# Side-chain swaps in a minibinder for a Thermococcus GINS protein

The starting design is a 63-residue helical minibinder that lays its first helix and neighboring loops against a DNA replication complex GINS family protein from an unclassified Thermococcus.

Target sequence: MSEPFVPVKFLVSVGDYKEGMMYLIEPEVAKVLWTVGAVEVIDEIGKMVGEVDRAVMEEKESEPLTELPKNLYERAEFWIWYTEEYIRRNSRRAPVDDINVRLAKLANLKKKLRTLRAIRLRKILTTAMLRPHSDGILARLTPEEAEVYEYLSTVVERWLG

Starting binder: MPEPFADMSREERSEFAAFLLEMGEKDPELRRILGFDGRKPNPKALAKVKERWRFVREARRRR

A model of the two together, with the target as the first chain:
């Protein structure tokens, strides 16, 4: 399974990272380095959209929760952040067509991500209602989703007495 | 409008980026400014960190 990293090209050498070379780095590090102008981000929002779309399709076809690609939500949030910041910085300098394409991909990513979260939440709710505090679902939840599931399990048990 | 980091030489940018990565894990204030705890980076605060870092760096280079 590939690491859930962001592709960047270094514009200057930073520690062991060499100028002119491409690396896969963690999203949080990529935000910092791009903000200060040390890297160029290799724009893969289109691939992110495709990955989320496949996850939606697999989730729709599966009764149980699917196992998402590692850090899918975190990576999607990075591409949303980067694209919004890119547009903000470059709206007056970049060609209008480039900005419009990026806006379209951003809207698409947000829409598909909301769809994925909604489908998975419905399954999480159903599981919490029928099998509160079950260990069997945990392997298929992200950490954020696991917190939601345990909260919902508590609410369900309190309500049913 | 001028970018707060556009005035850095290549050498300064390299050193500053290395500084941020090294110290970002050690300094709680920098972690918050850099957005490591799920927050968005704060460019205005980071620009102030840059100016302080630049001042110290220039003082060391004169010694």
């Amino acid at each position: 399974m590939s690491e859930p990293f962001v592709p960047v090209k270094f514009l200057v050498s930073v520690g062991d990272y060499k100028e002119g070379m491409m690396y896969l780095i963690e999203p949080e590090v990529a935000k910092v380095l791009w903000t200060v102008g040390a890297v160029e981000v290799i724009d893969e929002i289109g691939k992110m959209v495709g990955e989320v779309d496949r996850a939606v399709m697999e989730e729709k076809e599966s009764e149980p929760l699917t196992e998402l690609p590692k850090n899918l939500y975190e990576r999607a949030e990075f591409w949303i952040w980067y694209t919004e910041e890119y547009i903000r910085r470059n709206s007056r300098r970049a060609p209008v067509d480039d900005i419009n394409v990026r806006l379209a991909k951003l809207a698409n990513l947000k829409k598909k991500l909301r769809t994925l979260r909604a489908i998975r939440l419905r399954k999480i709710l159903t599981t919490a209602m029928l099998r509160p505090h079950s260990d069997g679902i945990l392997a298929r939840l992200t950490p954020e989703e696991a917190e939601v599931y345990e909260y919902l399990s508590t609410v369900v048990e309190r309500w049913l007495g | 409008m001028p970018e707060p980091f556009a005035d850095m030489s290549r050498e300064e940018r390299s050193e500053f980026a290395a500084f941020l990565l090294e110290m970002g894990e050690k300094d709680p204030e920098l972690r918050r400014i850099l957005g490591f705890d799920g927050r968005k980076p704060n460019p205005k605060a980071l620009a102030k960190v840059k100016e302080r870092w630049r001042f110290v760096r220039e003082a060391r280079r004169r010694r």

Nothing here was tested at the bench: all structures and changes in binding come from computation.

Along the binder's first helix, R10, R13, S14 and A17 meet the target loop from L11 to V14. Binder F5, F16, L20, L21, L34, F36 and L46 gather around a target helix bearing V32, L33, T35 and V36, while binder P41 rests on target K31 and W81. Each candidate makes swaps in the incumbent, the best design so far, and is compared with it.

## M1Q + G35N

Binder M1 has no steady target contact, and loop residue G35 only grazes target E28. What do amide side chains do here?

Predicted affinity is essentially unchanged, and the incumbent stays. Q1 remains free and N35 still grazes E28, so neither finds a real partner.

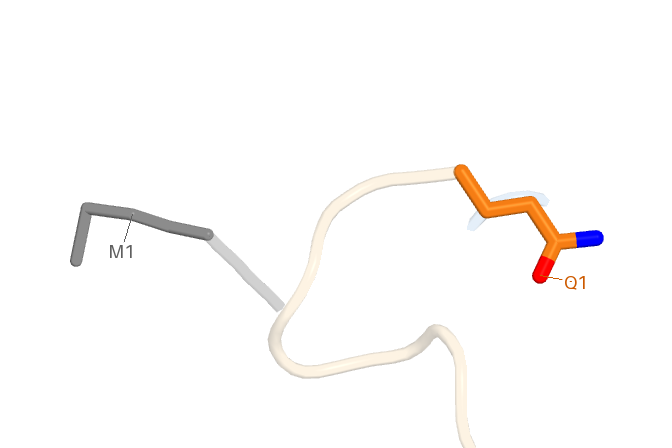
M1Q, with no target residue near enough to draw; close-ups show old side chains in gray, new ones in orange and target residues in blue. Each close-up shows one of several predicted models, with close polar atoms joined by dashes; the description keeps to bonds found in a majority of the models.

## F16Y + L46F

Binder F16, in the first helix, and L46, in the third, both lean on target V36. How do larger side chains fare?

Computed binding drops sharply. Y16 keeps V36 and F46 adds target V32, but binder R13 loses its hydrogen bond to the V36 backbone. The extra bulk may unsettle neighboring contacts.

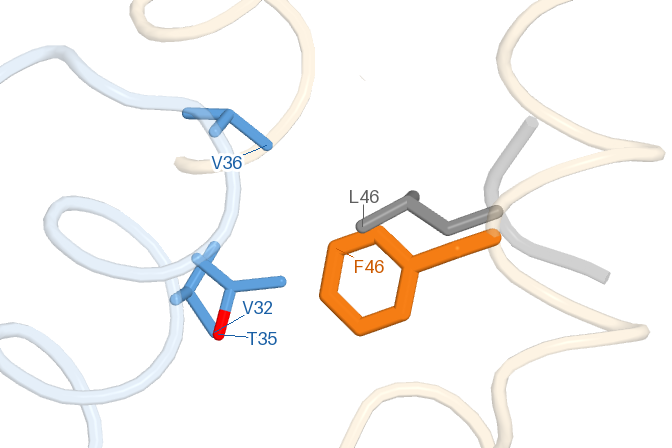
L46F with target V32, T35 and V36.

## E3R + L21R

Binder E3 sits free in the opening loop, while L21, in the first helix, touches target L33. What happens with arginine at both?

This is a far poorer predicted binder, with no reliable placement on the target. Forcing a charge against hydrophobic L33 is a plausible cause, though E3R may contribute.

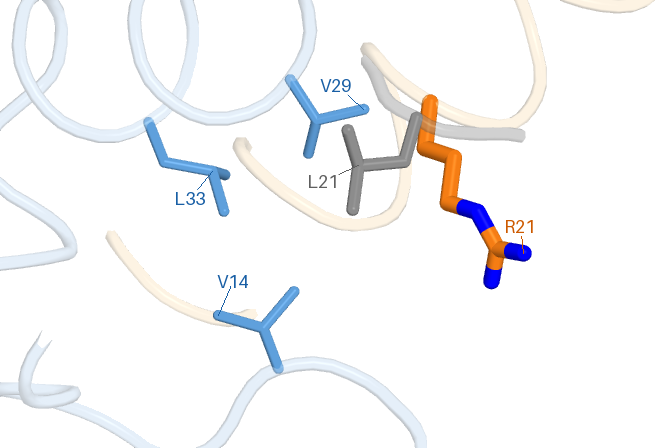
L21R laid onto the earlier pose, with target V14, V29 and L33.

## P2D + L34F

Binder P2 has no lasting contact, and L34, in the second helix, rests on target V32. What follows from an acid and a ring?

Predicted affinity increases, and this candidate becomes the incumbent. D2 forms salt bridges with target R88 and R89, lies against T35 and hydrogen-bonds to it backbone to backbone. F34 only brushes V32, so the charge pairing is the likelier explanation, although the swaps are not separated.

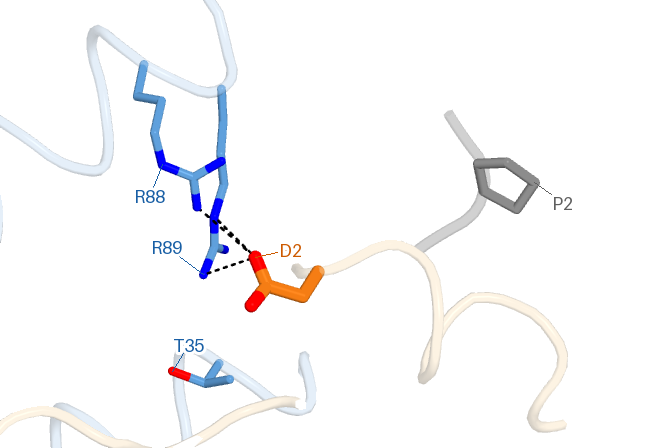
P2D with target T35, R88 and R89.

## L21F + E58K

Binder L21 now nestles against target V14, Y17 and L33; E58, in the third helix, has no steady partner. How does a ring fare alongside a charge reversal?

The modelled interaction gets much weaker. F21 keeps V14 and L33 and trades Y17 for target V29, while K58 stays free. These contacts do not explain so large a loss.

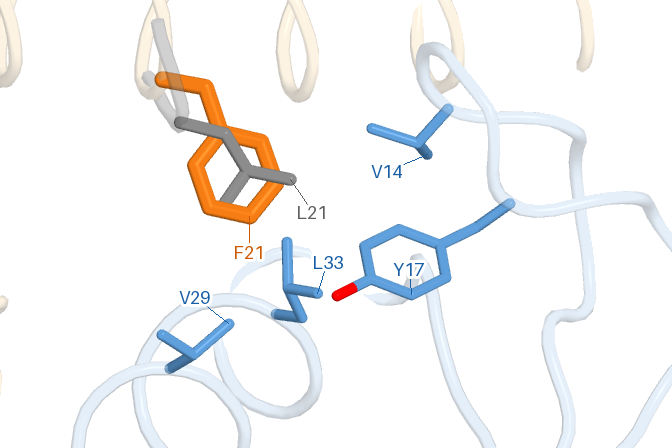
L21F with target V14, Y17, V29 and L33.

## R10Q + L46M

Binder R10 forms a salt bridge with target E19, hydrogen-bonds to the L11 backbone and lies on V12. L46 now just skims target V32, T35 and V36. What do glutamine and methionine bring?

The pair is computed to be strongly unfavorable. Q10 retains only V12, and M46 merely grazes T35. Shorter and neutral, glutamine probably cannot replace arginine's polar links.

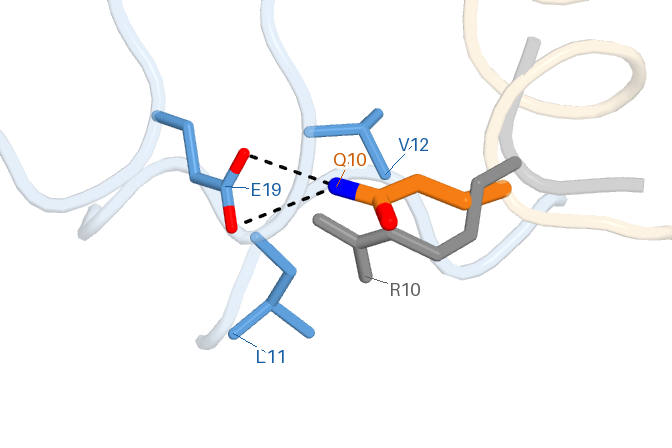
R10Q with target L11, V12 and E19.

## L21V + L46F

Binder L21 touches target V14, Y17 and L33, and L46 skims the target helix around T35. What if one shrinks while the other grows?

Computed binding goes down steeply. V21 reaches only L33, F46 settles on T35, and binder D2 loses its salt bridge to target R89. Valine may be too short, but L46F has also appeared in an earlier predicted loss.

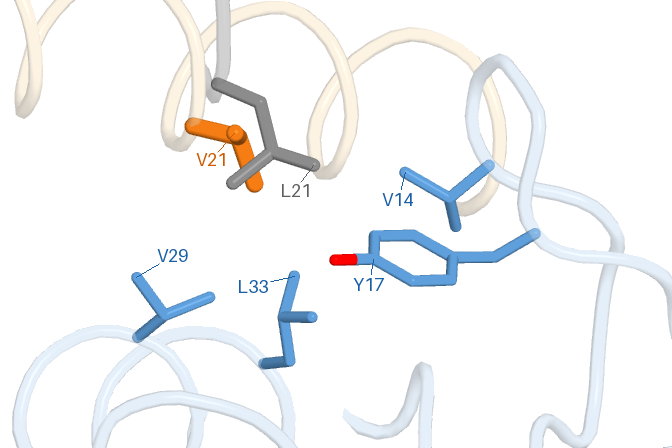
L21V with target V14, Y17, V29 and L33.

## F5S + R13S

Binder F5, in the opening loop, covers target T35 and V36. R13 lies on target V12 and G37 and hydrogen-bonds to the V36 backbone. What is the effect of serine at both?

Predicted affinity decreases greatly, and no dependable pose emerges. Serine presumably supplies neither the ring's nonpolar surface nor the arginine's reach.

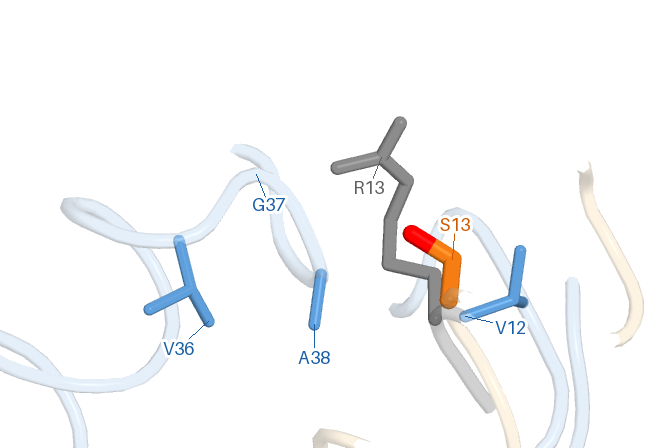
R13S with target V12, V36, G37 and A38.

## R10E + L46Y

Binder R10 engages target L11, V12 and E19, while L46 lightly meets V32, T35 and V36. How does the target receive glutamate and tyrosine?

The result is a much poorer predicted binder. E10 keeps V12 but puts a negative charge near E19, likely turning attraction into repulsion. Y46 rests on T35, and binder P41 loses target K31.

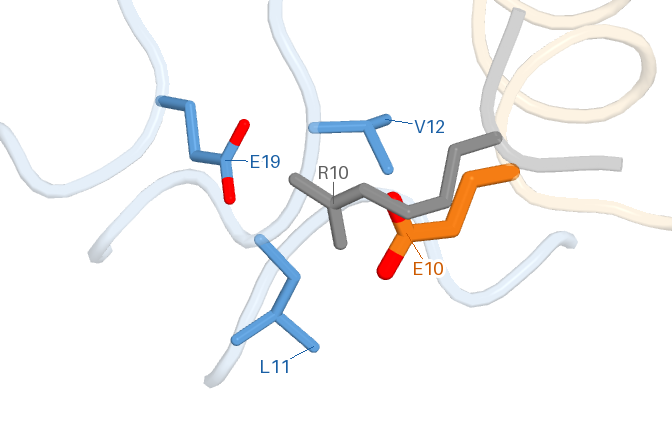
R10E with target L11, V12 and E19.

## F5H + G38R

Binder F5 sits on target T35 and V36, and loop residue G38 grazes target E28 and K31. What changes with more polar side chains?

The modelled interaction weakens greatly. H5 keeps both contacts and even hydrogen-bonds to the T35 backbone, while R38 only brushes E28. Elsewhere, binder D2 loses target R89. Histidine may be too polar for this spot, or the loop may need glycine's flexibility.

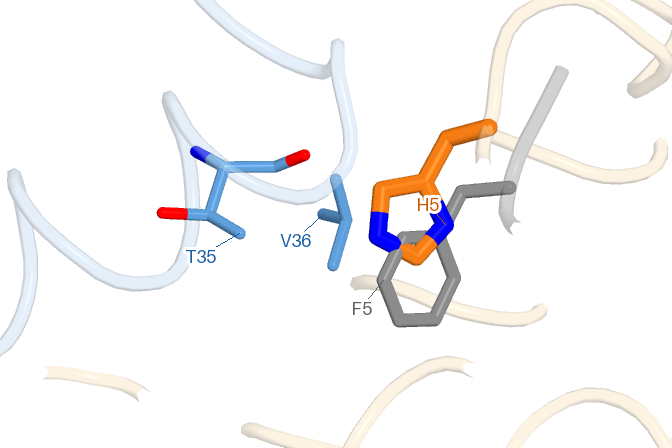
F5H with target T35 and V36.

## F36L + P41E

In the loop before the binder's third helix, F36 touches target V29 and V32, and P41 touches K31, V32 and W81. What do leucine and glutamate make of these sites?

Computed binding holds about level, so the incumbent remains. L36 keeps both valines, suggesting that a ring is optional. E41 has no steady contact, so the proline's packing seems dispensable in this pairing.

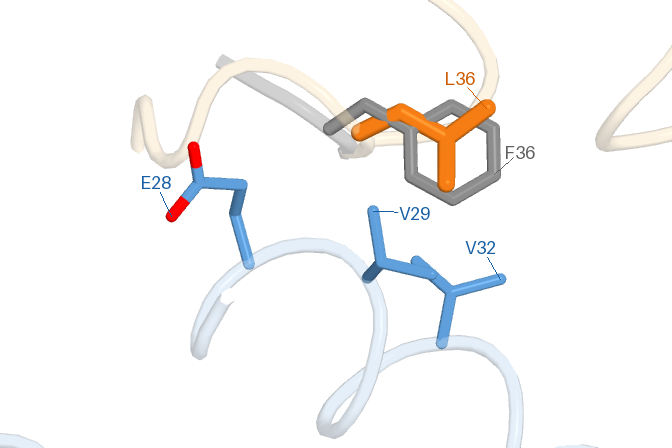
F36L with target E28, V29 and V32.

## K40D + F55K

Binder loop residue K40 lies against target W81, and F55, in the third helix, has no steady target contact. Where do these charge changes lead?

Computed binding goes up, giving a new incumbent. D40 keeps W81 and adds a salt bridge to target K31, while K55 stays free. Replacing a positive charge with a negative one near that lysine probably helps, though F55K may share the credit. Binder L21 now touches only target Y17.

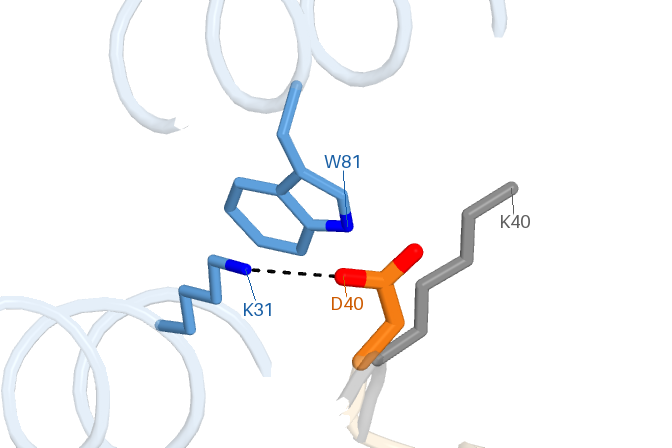
K40D with target K31 and W81.

## A18D + L21F

In the binder's first helix, A18 skims target V14 and G15, and L21 rests on Y17. What comes of enlarging both?

Predicted affinity falls a long way. D18 hydrogen-bonds to the G15 backbone and F21 spreads over target V14, Y17, V29 and L33, yet binder D2 loses its T35 hydrogen bond and R88 salt bridge. Local gains may come at the expense of fit elsewhere.

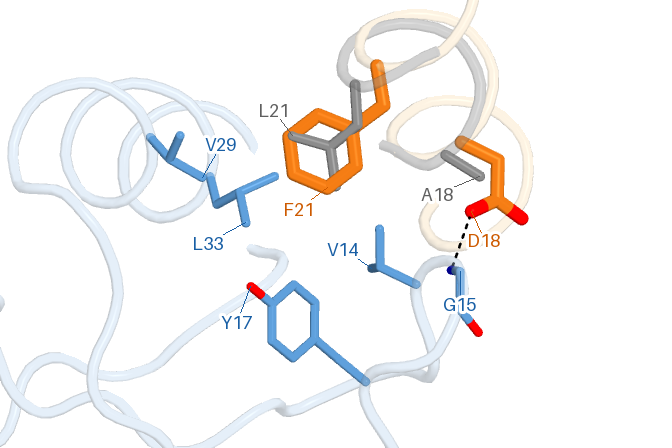
L21F and A18D with target V14, G15, Y17, V29 and L33.

## R10D + L21F

Binder R10 holds target L11, V12 and E19, and L21 meets Y17. What happens when aspartate accompanies the ring?

This combination is computed to be highly unfavorable. D10 keeps only V12 and probably repels the nearby E19. F21 touches target V14, V29 and L33, while binder M1 comes away from target V36 and G37. Either swap could be responsible.

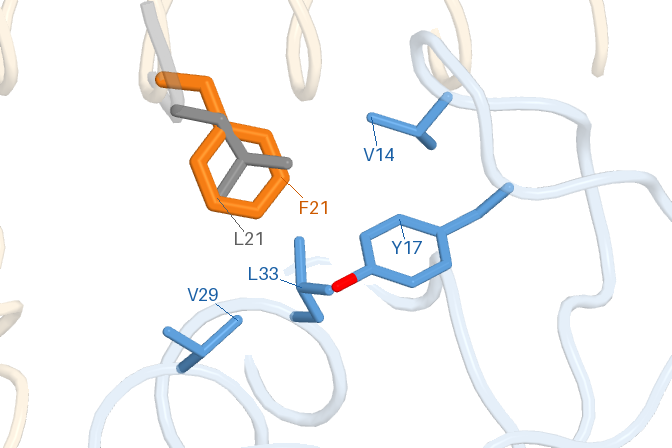
L21F with target V14, Y17, V29 and L33.

## M8F + L20A

Binder loop residue M8 grazes target V36, and L20, in the first helix, presses on it. How does redistributing their bulk work out?

Computed binding goes far down. F8 finds no steady contact, A20 only brushes target V32, and binder M1 loses V36 too. Uncovering that hydrophobic valine is a likely cost.

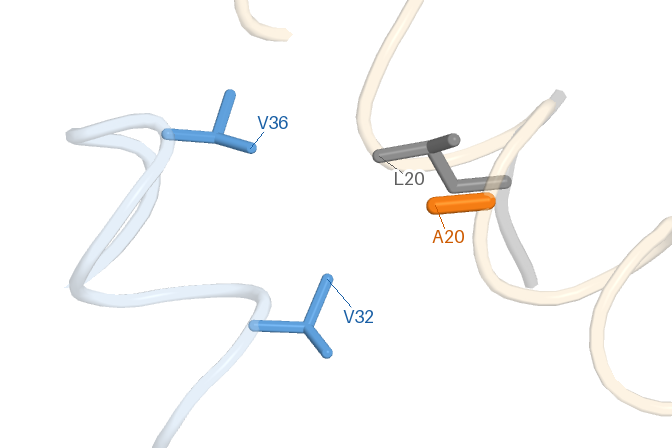
L20A with target V32 and V36.

## D40K + L46A

Binder D40 pairs with target K31 and touches W81; L46 skims V32, T35 and V36. What do lysine and a small side chain do?

The modelled interaction becomes far weaker, and the binder shifts position. Neither K40 nor A46 holds a steady contact. The lost salt bridge probably matters, and alanine may also leave a gap beside the target helix.

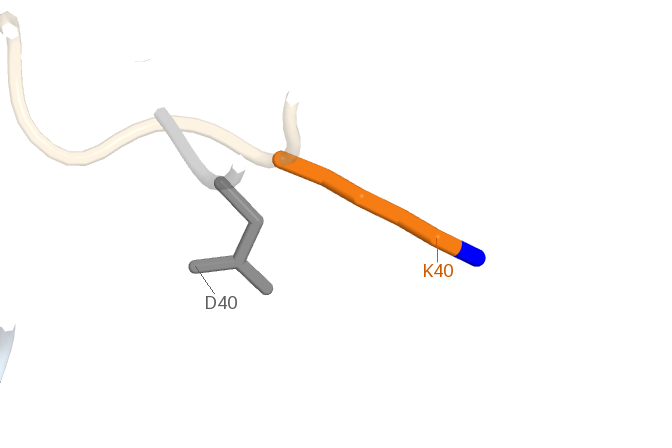
D40K, with the old binder laid onto the new pose and no target residue close enough to draw.

## F5W + S14N

Binder F5 covers target T35 and V36, while S14 sits on V12 and hydrogen-bonds to the backbone of target S13. What if each grows?

The candidate is a far poorer predicted binder, and its position on the target is uncertain. Either side chain may be too large, but no trustworthy contacts are available to tell.

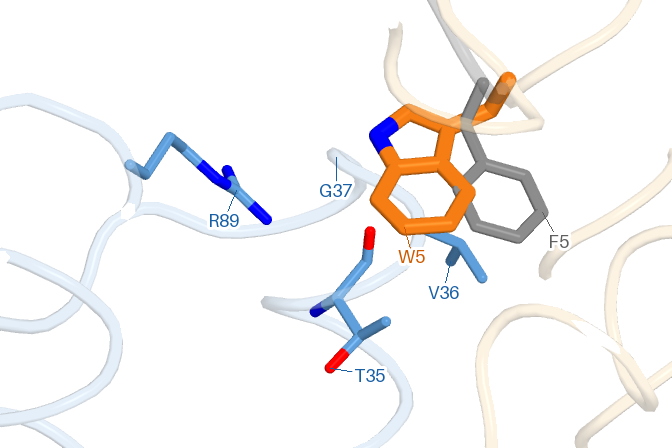
F5W with target T35, V36, G37 and R89.

## L20Q + F36Y

Binder L20 rests on target V36, and F36 on V29 and V32. What does adding polar groups do?

Predicted affinity decreases markedly, and the pose moves. Q20 switches to V32, Y36 touches target E28 and V32, and binder D2 loses its R88 salt bridge. Polar groups probably suit these valines poorly.

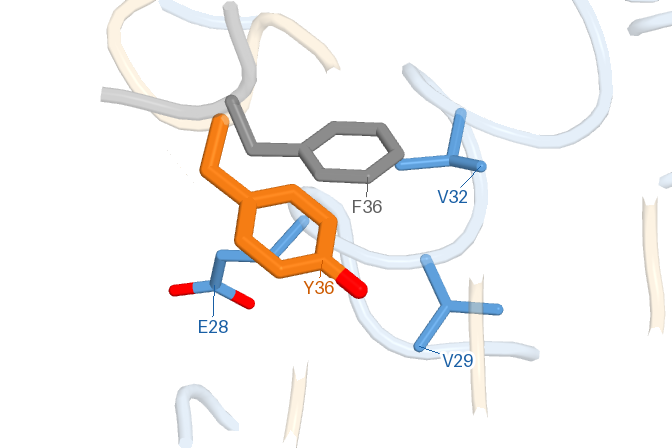
F36Y with target E28, V29 and V32.

## D40K + P41V

Binder D40 engages target K31 and W81, and P41 touches both as well as V32. How do lysine and valine compare?

Computed binding declines sharply. V41 keeps K31 and V32 and exchanges W81 for target T35, while K40 has no steady contact. Since P41E was tolerated in an earlier pair, the lost salt bridge is the stronger suspect.

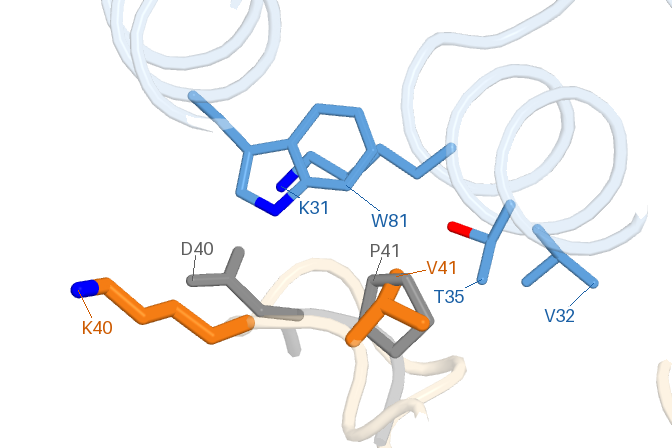
P41V and D40K with target K31, V32, T35 and W81.

## The resulting design

The best design carries P2D + L34F + K40D + F55K. It is a far better predicted binder than the start, and its interface is modelled with confidence.

Final binder: MDEPFADMSREERSEFAAFLLEMGEKDPELRRIFGFDGRDPNPKALAKVKERWRKVREARRRR

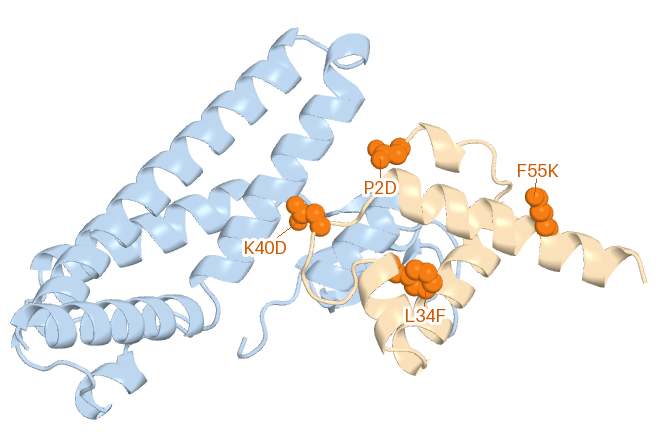
The final complex, with the target pale blue, the binder pale orange and side chains that differ from the start as orange spheres.

## What this target wants

The predictions favor a hydrophobic center bordered by matched charges, though paired swaps make each position's role an inference.

At the border, they favor aspartate at binder position 2, facing target R88 and R89, and at 40, facing K31. Binder position 10 suits arginine, which reaches target E19 and the L11 backbone. Binder R13 and S14 add hydrogen bonds to the target backbone and are best kept.

In the center, the predictions favor binder F5, F16 and L20 over target V36, leucine at 21 beside target Y17, and phenylalanine or leucine at 36 against target V29 and V32. Binder L46 makes only light contact, yet every candidate replacing it has much lower predicted affinity.

They argue against an acid near target E19, lysine at binder position 40, polar replacements in the hydrophobic center, and resizing binder positions 5, 20, 21 or 46. A side chain that touches more of the target does not necessarily improve computed binding.